Scientist: The target is a DUF2958 domain-containing protein from Flavobacteriaceae: MKLITQHLTNRFDQIGNQSEIENPLIIAKFFNPGGAGTWYATEYNPETKICYGYVTGLAYDEWGTFSIDELETVQLPFGLSIERDIHFDEIHFKELMQKKRLNELPKKDLQQDKNQGLERS

The starting nanobody, numbered sequentially along its chain, is: QVQLQESGGGLVQPGGSLRLSCAASGDISRFEAMGWYRQSPGKQRELVATIEAGGLTFHVYSVKGRFTISRENAKNAWYLQMNSLKPEDTGVYYCHAMDLAGRVSWGQGTQVTVSS

Modelled complex:
């Protein structure tokens, strides 16, 4: 799957370098639809196809660089591949992390609440 | 248990290059992730670079454009090519691997010293 469109290339160029920005804007999100791994991109170099951003859900959660070419070549089980989240709206990093934390809590709480609710009812 | 052994460290001048190697005692195709960490004097051990089972690489920003992780499955080894070395890169470099069960293996470390 092609992960970077011309629109995204133009948007990354418009925003430019964010390395000195304390709370950078996340412009794109790529993810493993069958497992762990999410790549949040704040910068993209179309000549090298290297992104800078924040990577989560693997053996690390860290800021660094990753390759769009490498992501596009991943072959996952059942014919899946790394996908771009086409519904992702740009969001600043700190706001994203707060929102992500809240969304993860309801799924775990719902399962525990179902068990506790059955016992209470 | 898989054993990991680093080699290739040493003393080098600023701007120089080194290539670190990590040799595994077993088949590295079983690892979910392989990588390099470093520990500078007086600092905590920090991630430098990783390579995933599917070939995906990741490098921390401080080594962008200077360091490159790679692997050779046939040799059960992975590497860190370090170019344009700076005194700030001085430290003990450890290879690191995690298998599909989440078990972690570490090498004993190799010293890299960047000094004029």
């Amino acid at each position: 799957m092609k992960l970077i469109t011309q629109h995204l290339t133009n948007r990354f160029d418009q925003i430019g370098n964010q390395s000195e920005i304390e709370n950078p804007l996340i412009i794109a999100k790529f993810f493993n639809p069958g497992g762990a791994g999410t790549w949040y991109a704040t910068e993209y170099n179309p000549e090298t196809k290297i992104c800078y951003g924040y990577v989560t859900g693997l053996a690390y959660d860290e800021w660094g660089t990753f390759s769009i070419d490498e992501l596009e070549t991943v072959q996952l089980p059942f014919g899946l591949s790394i996908e771009r989240d086409i519904h992702f709206d740009e969001i600043h990093f700190k706001e994203l992390m707060q929102k992500k934390r809240l969304n993860e809590l309801p799924k775990k709480d719902l399962q525990q609440d179902k068990n506790q609710g059955l016992e209470r009812s | 248990q898989v054993q990991l052994q680093e080699s290739g460290g040493g003393l080098v001048q600023p701007g120089g290059s080194l290539r670190l190697s990590c040799a595994a005692s077993g088949d590295i195709s079983r690892f979910e992730a392989m990588g390099w960490y470093r520990q500078s004097p007086g600092k905590q051990r920090e991630l430098v670079a990783t390579i995933e089972a599917g070939g995906l690489t990741f490098h921390v920003y401080s080594v962008k454009g200077r360091f490159t992780i790679s692997r050779e499955n046939a040799k059960n080894a992975w590497y860190l090519q370090m170019n344009s070395l700076k005194p700030e890169d001085t430290g003990v470099y450890y290879c690191h691997a995690m298998d599909l069960a989440g078990r972690v293996s570490w090498g004993q470390g190799t010293q890299v010293t960047v000094s004029s």

Colleague: Every structure and outcome here comes from computational prediction rather than measurement.

Scientist: Do A33G, G55R and F58E together give the binder better affinity than the starting template has?

Colleague: No, predicted affinity is far poorer. In the template, binder F58 in CDR2 rests against target V55, Y60, E62, W63 and G64, while binder A33 and G55 only graze target A59 and E70, respectively. The variant cannot be placed reliably. Putting a charge where a ring was packed is a plausible cause, though the other mutations may contribute.

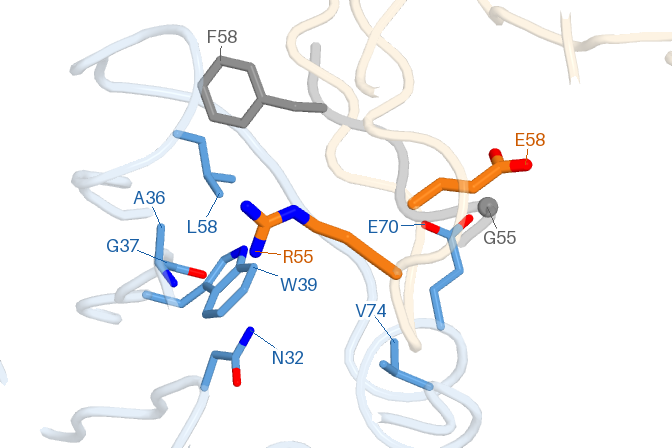
F58E and G55R are overlaid on the template's pose near target W39, L58 and E70, with old side chains gray, new ones orange and target residues blue. Here and below, any dashes link polar atoms that lie close in one sampled model; the text follows the consensus of the predictions, so the two can differ.

Scientist: Does F58H alone do anything to binding?

Colleague: Yes, it greatly weakens predicted binding, leaving no dependable pose. Histidine keeps a ring but is smaller and more polar than phenylalanine, which suggests that the patch around target V55 and Y60 needs a hydrophobic partner.

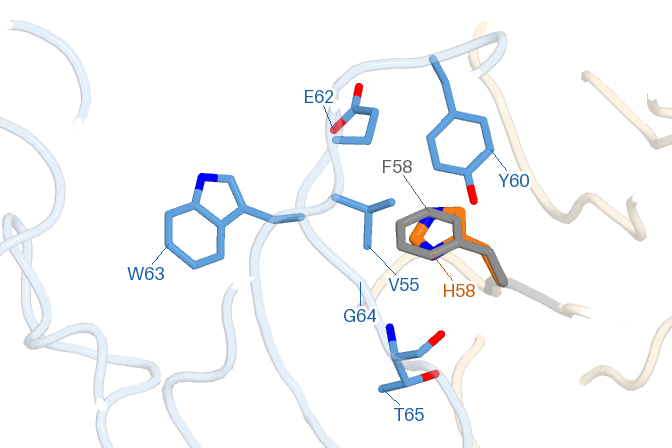
F58H is overlaid on the template's pose beside target V55, Y60 and W63.

Scientist: If A33Y, G55R, T57N and F58H went in, would the complex be more or less stable?

Colleague: Far less stable, by prediction. Binder T57 normally hydrogen-bonds to target E70, but with the variant's placement uncertain, I cannot say whether asparagine would. F58H is damaging enough alone to account for the result.

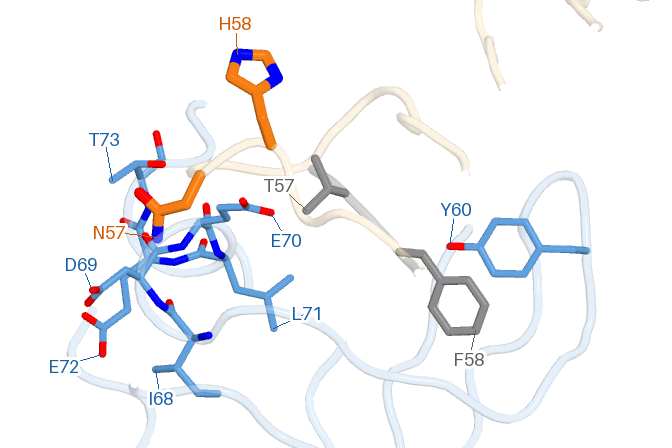
F58H and T57N are superimposed on the template's pose near target Y60 and E70.

Scientist: Does G54V weaken the interaction?

Colleague: No, the modelled interaction tightens greatly. Glycine at this CDR2 position has no consistent contact, whereas valine reaches target V74. The gain probably comes from burying these nonpolar side chains against each other. This design becomes the template.

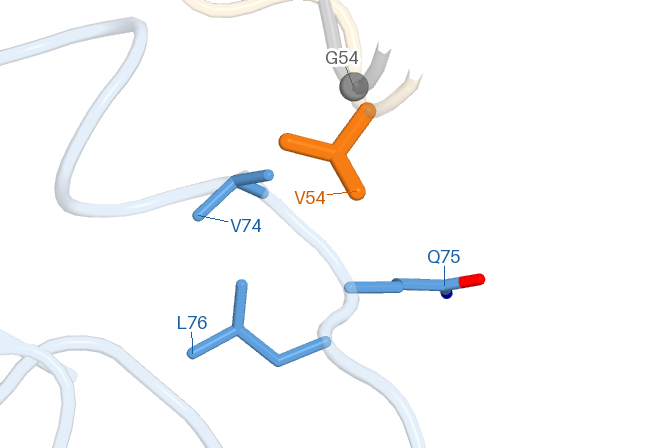
G54V is shown beside target V74, Q75 and L76.

Scientist: Should the design with G55T, L56V and H59I be considered a downgrade from that template?

Colleague: Yes, a large predicted downgrade, with no trustworthy pose. In the template, binder L56 nestles among target W39, E70, L71 and V74, and binder H59 makes backbone hydrogen bonds with target T65. Valine may be too short, or the new beta-branched residues may distort the backbone, but their effects cannot be separated.

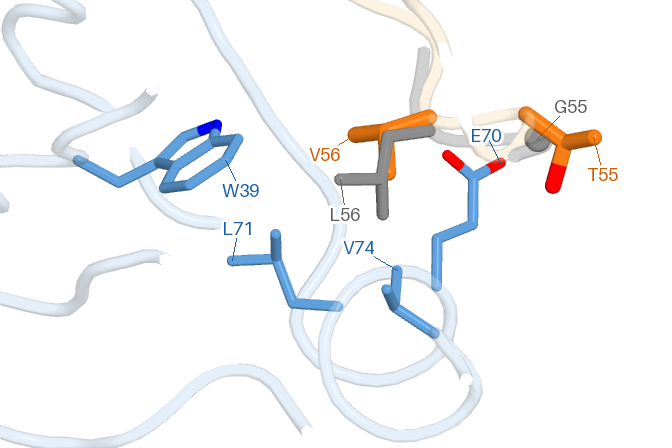
L56V and G55T are shown with target W39, E70, L71 and V74.

Scientist: Does F58L give better affinity than the template has?

Colleague: No, poorer predicted affinity. Leucine keeps target V55, E62 and G64 and adds F66, but loses Y60 and W63. Binder framework residue L47 also loses target Y60. Hydrophobic character seems enough to preserve a pose, while the flat ring apparently covers this surface better.

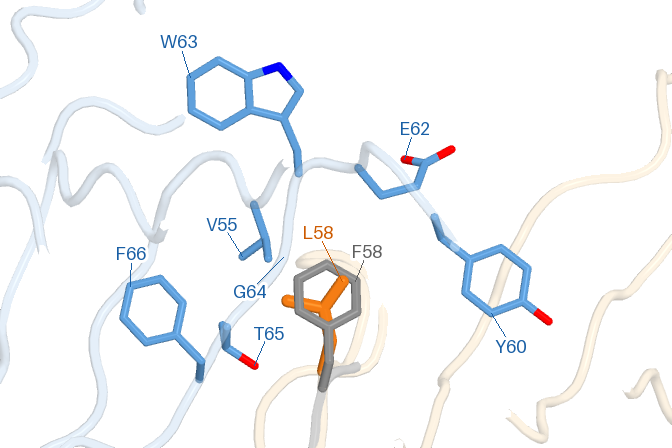
F58L is shown among target V55, Y60, W63 and F66.

Scientist: Does combining E52S, V54A, L56I and F58M affect binding at all?

Colleague: Yes, it sharply weakens computed binding. Binder S52 only skims target L58, where glutamate packed, and binder A54 only brushes target V74 and L76. Binder I56 trades target E70 for I82, and methionine retains only target G64 from the ring's contacts. Thinner packing across CDR2 is the likely cause.

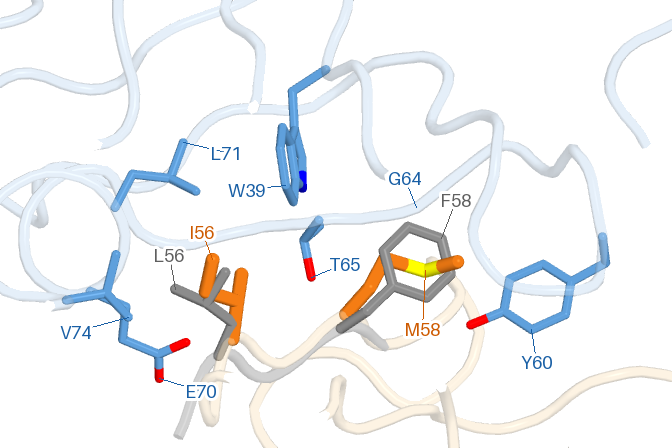
F58M and L56I are shown with target W39, Y60, G64 and V74.

Scientist: With T50V, V54I, L56M and F58W, would the complex be more or less stable?

Colleague: Much less stable in the model, and the pose shifts. Binder V50 and M56 keep their predecessors' partners, binder I54 adds target W39, and binder H96 gains packing and a hydrogen bond with target Y60. Tryptophan, however, loses target V55 and Y60. Its bulk may displace the binder, though this design does not isolate it.

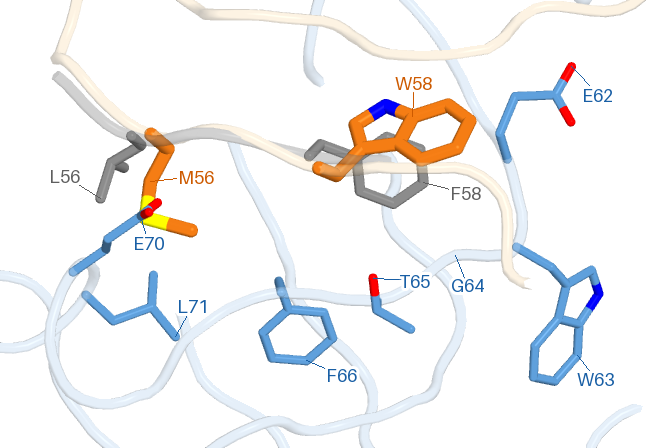
F58W and L56M are shown near target E62, W63, G64 and L71.

Scientist: Do L56G, T57I, F58Q and H59F weaken the interaction?

Colleague: Yes, the predicted interaction is far weaker, and no convincing arrangement emerges. These mutations remove the binder's hydrophobic L56 and F58 side chains and replace the residues that hydrogen-bond to target E70 and T65, probably undermining several supports at once.

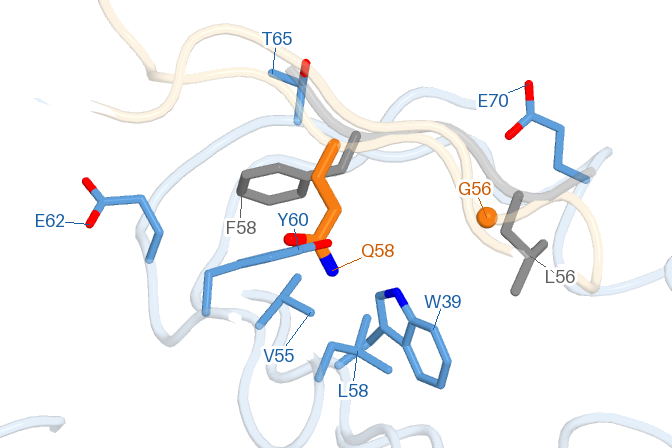
F58Q and L56G are overlaid on the template's pose near target W39, V55, Y60 and E70.

Scientist: Would G102R count as a downgrade?

Colleague: No, it is predicted to be essentially a lateral move. Neither glycine nor arginine at this CDR3 position holds a lasting contact with the target, which fits the indifference. The template stays as it is.

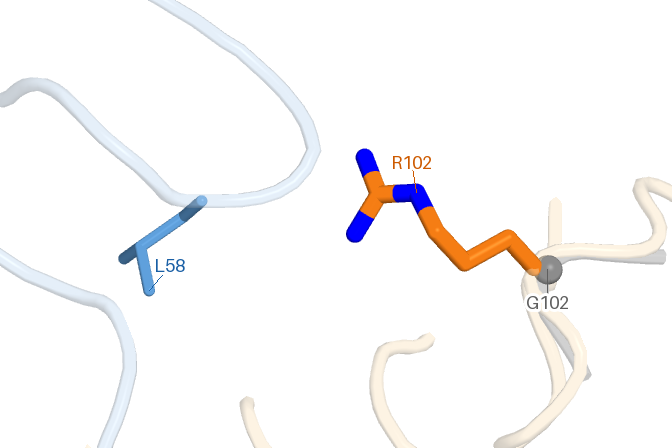
G102R is shown with target L58.

Scientist: Do E52M, A53N, L56I and G102R together improve affinity?

Colleague: Yes, predicted affinity is better, and all four enter the template. Binder M52 lies against target L58 as glutamate did, but an uncharged chain plausibly suits that leucine better. Binder I56 keeps target W39, L71 and V74 while exchanging E70 for the nonpolar I82. Binder N53 and R102 make no persistent contact. Since G102R alone is neutral, the better hydrophobic match is a reasonable explanation, but no single mutation can take credit.

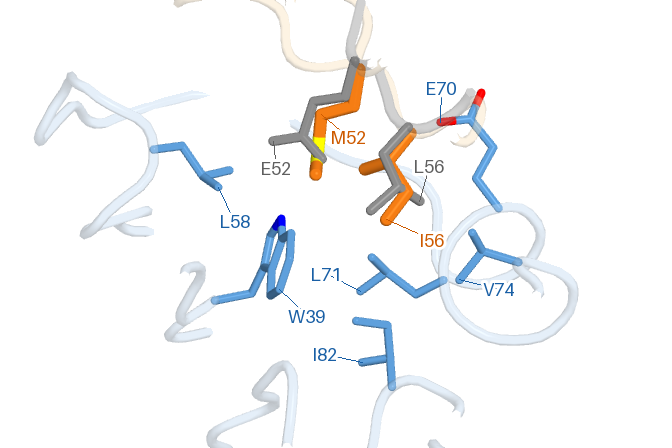
L56I and E52M are shown among target W39, L58, L71 and I82.

Scientist: Does T50Y do anything to binding?

Colleague: Yes, it weakens predicted binding. Binder T50 both packs against and hydrogen-bonds to target Y60, whereas tyrosine meets target L58 instead. Binder Y37 picks up target Y60, and binder R102 bonds to the target's L58 backbone, but binder F58 loses target Y60 and binder I56 loses target I82. The larger ring seems to disturb its neighbours more than the new contacts repay.

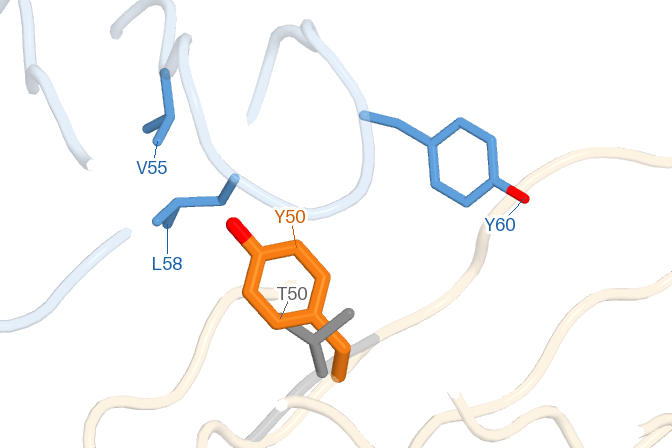
T50Y is shown beside target V55, L58 and Y60.

Scientist: Would V54R make the complex more or less stable?

Colleague: Less stable, as computed. Valine in this template touches target V74 and L76. Arginine keeps target V74, reaches P77 and hydrogen-bonds to the Q75 backbone, but gives up L76, while binder I56 loses target I82. The added bond apparently cannot replace that hydrophobic packing.

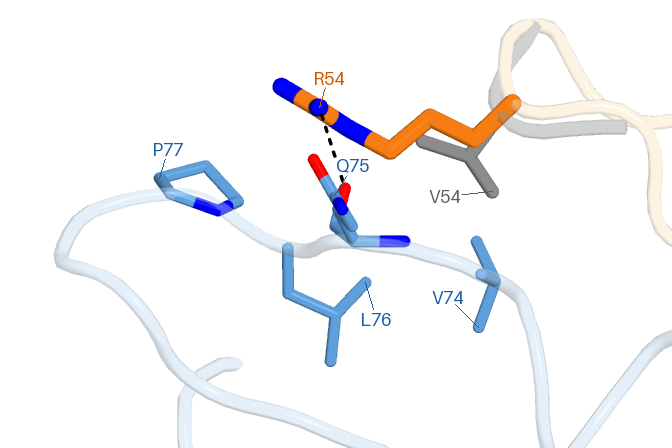
V54R is shown along target V74, Q75, L76 and P77.

Scientist: Do A33V, M98V and L100F weaken the interaction?

Colleague: No, the predicted interaction tightens, and all three join the template. In CDR1, binder V33 reaches target L58, where alanine had no stable contact. In CDR3, V98 preserves methionine's contact with target A59, and F100, like leucine, has no regular partner. Binder M52 also gains target W39. Fuller packing around target L58 and W39 may explain the gain, although the mutations are not tested separately.

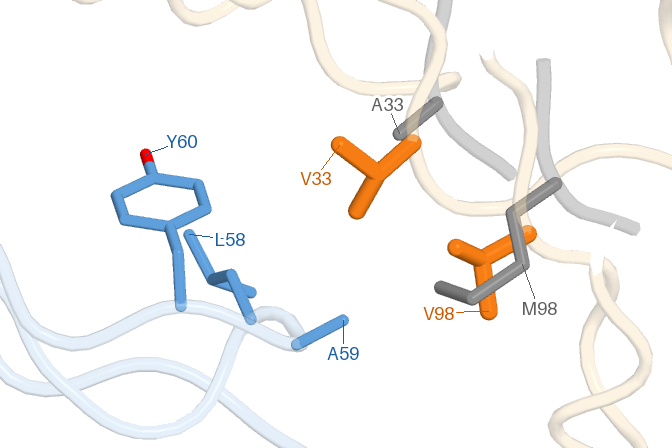
M98V and A33V are shown with target L58, A59 and Y60.

Scientist: Should I regard I56Y as a downgrade?

Colleague: Yes, a severe one in the predictions. Isoleucine fits among target W39, L71, V74 and I82. Tyrosine hydrogen-bonds to target W39 and touches W39, L58, F66 and L71, but abandons V74 and I82. Binder M52 also loses target W39, and binder V54 loses target L76. This pocket seems to prefer a compact aliphatic side chain.

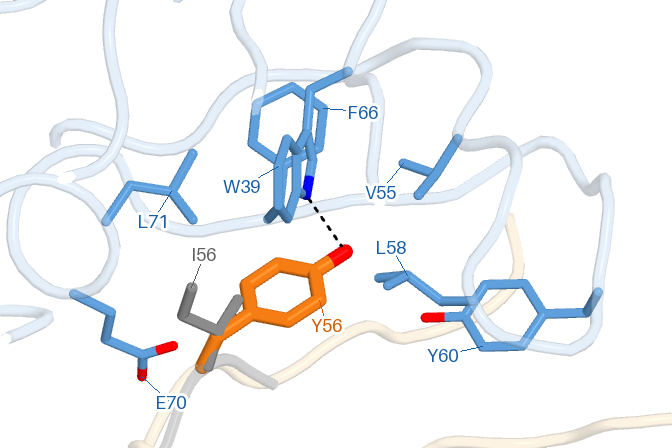
I56Y is shown among target W39, L58, F66 and L71.

Scientist: Do R30S, M52Q, V54T and V98M give better affinity than the template has?

Colleague: No, expected affinity is far poorer, and the binder finds no reliable position. Binder R30 has no firm contact to lose, and M98 served in earlier templates. Suspicion therefore falls on M52Q and V54T, which would put polar groups against target W39 and L58, and V74 and L76, respectively. Neither is isolated here.

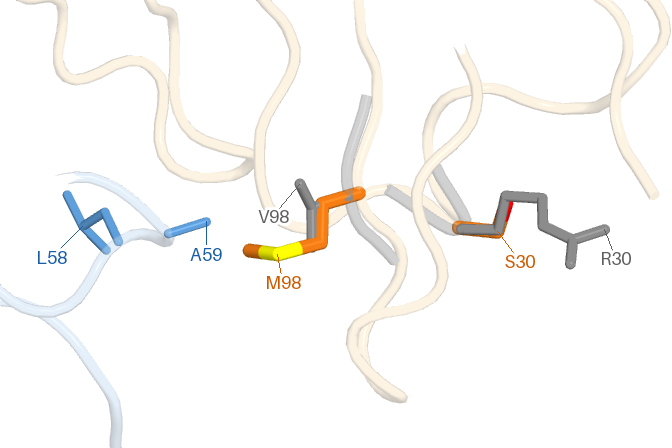
V98M and R30S are superimposed on the template's pose with target L58 and A59.

Scientist: Does R102D change binding at all?

Colleague: Not really, it is predicted to be neutral, so the template keeps arginine. Binder R102 only grazes target A36, G57, L58 and A59, and aspartate makes no sustained contact. Tolerance of a charge reversal suggests that this position contributes little.

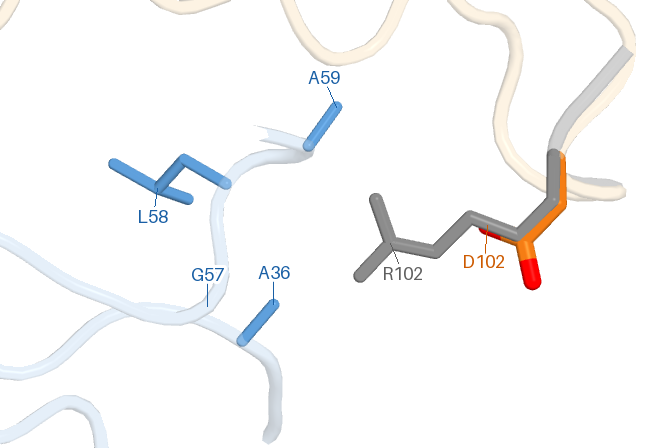
R102D is shown near target A36, G57, L58 and A59.

Scientist: Which design comes out best overall?

Colleague: The one carrying A33V, E52M, A53N, G54V, L56I, M98V, L100F and G102R. It has a confidently modelled interface and is predicted to bind far better than the start: QVQLQESGGGLVQPGGSLRLSCAASGDISRFEVMGWYRQSPGKQRELVATIMNVGITFHVYSVKGRFTISRENAKNAWYLQMNSLKPEDTGVYYCHAVDFARRVSWGQGTQVTVSS

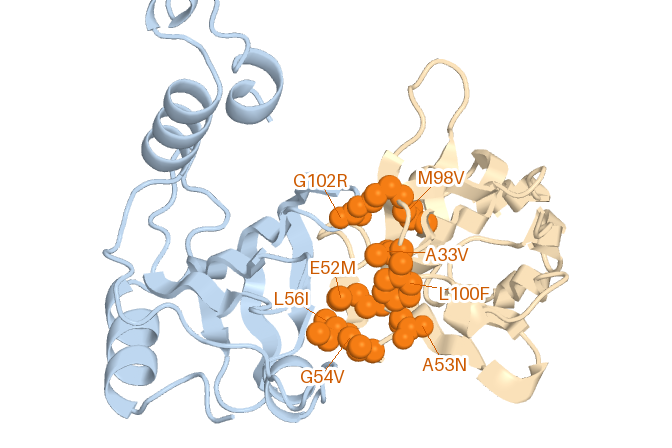
The whole final complex is shown with the target pale blue, the binder pale orange and side chains that differ from the start as orange spheres.

Scientist: So what does this target want from a binder?

Colleague: The predictions favor a closely fitted hydrophobic CDR2. That means phenylalanine at binder position 58 against target V55, Y60 and W63, isoleucine or leucine at 56 against target W39, L71 and V74, and valine at 54 against target V74 and L76. Binder M52 and V33 cover target L58, though their support comes only from combined mutations.

Around that core, the favored designs keep a small T50 beside target Y60, hydrogen bonds from binder T57 to target E70, and backbone bonds from binder H59 to target T65. Binder V98 meets target A59, and framework residues L47, Y61 and K64 add packing.

The predictions argue against polar or charged replacements in the hydrophobic core, shrinking its side chains, and bulky tyrosine at binder positions 50 or 56. In these designs, a new hydrogen bond does not appear to compensate for disturbed packing.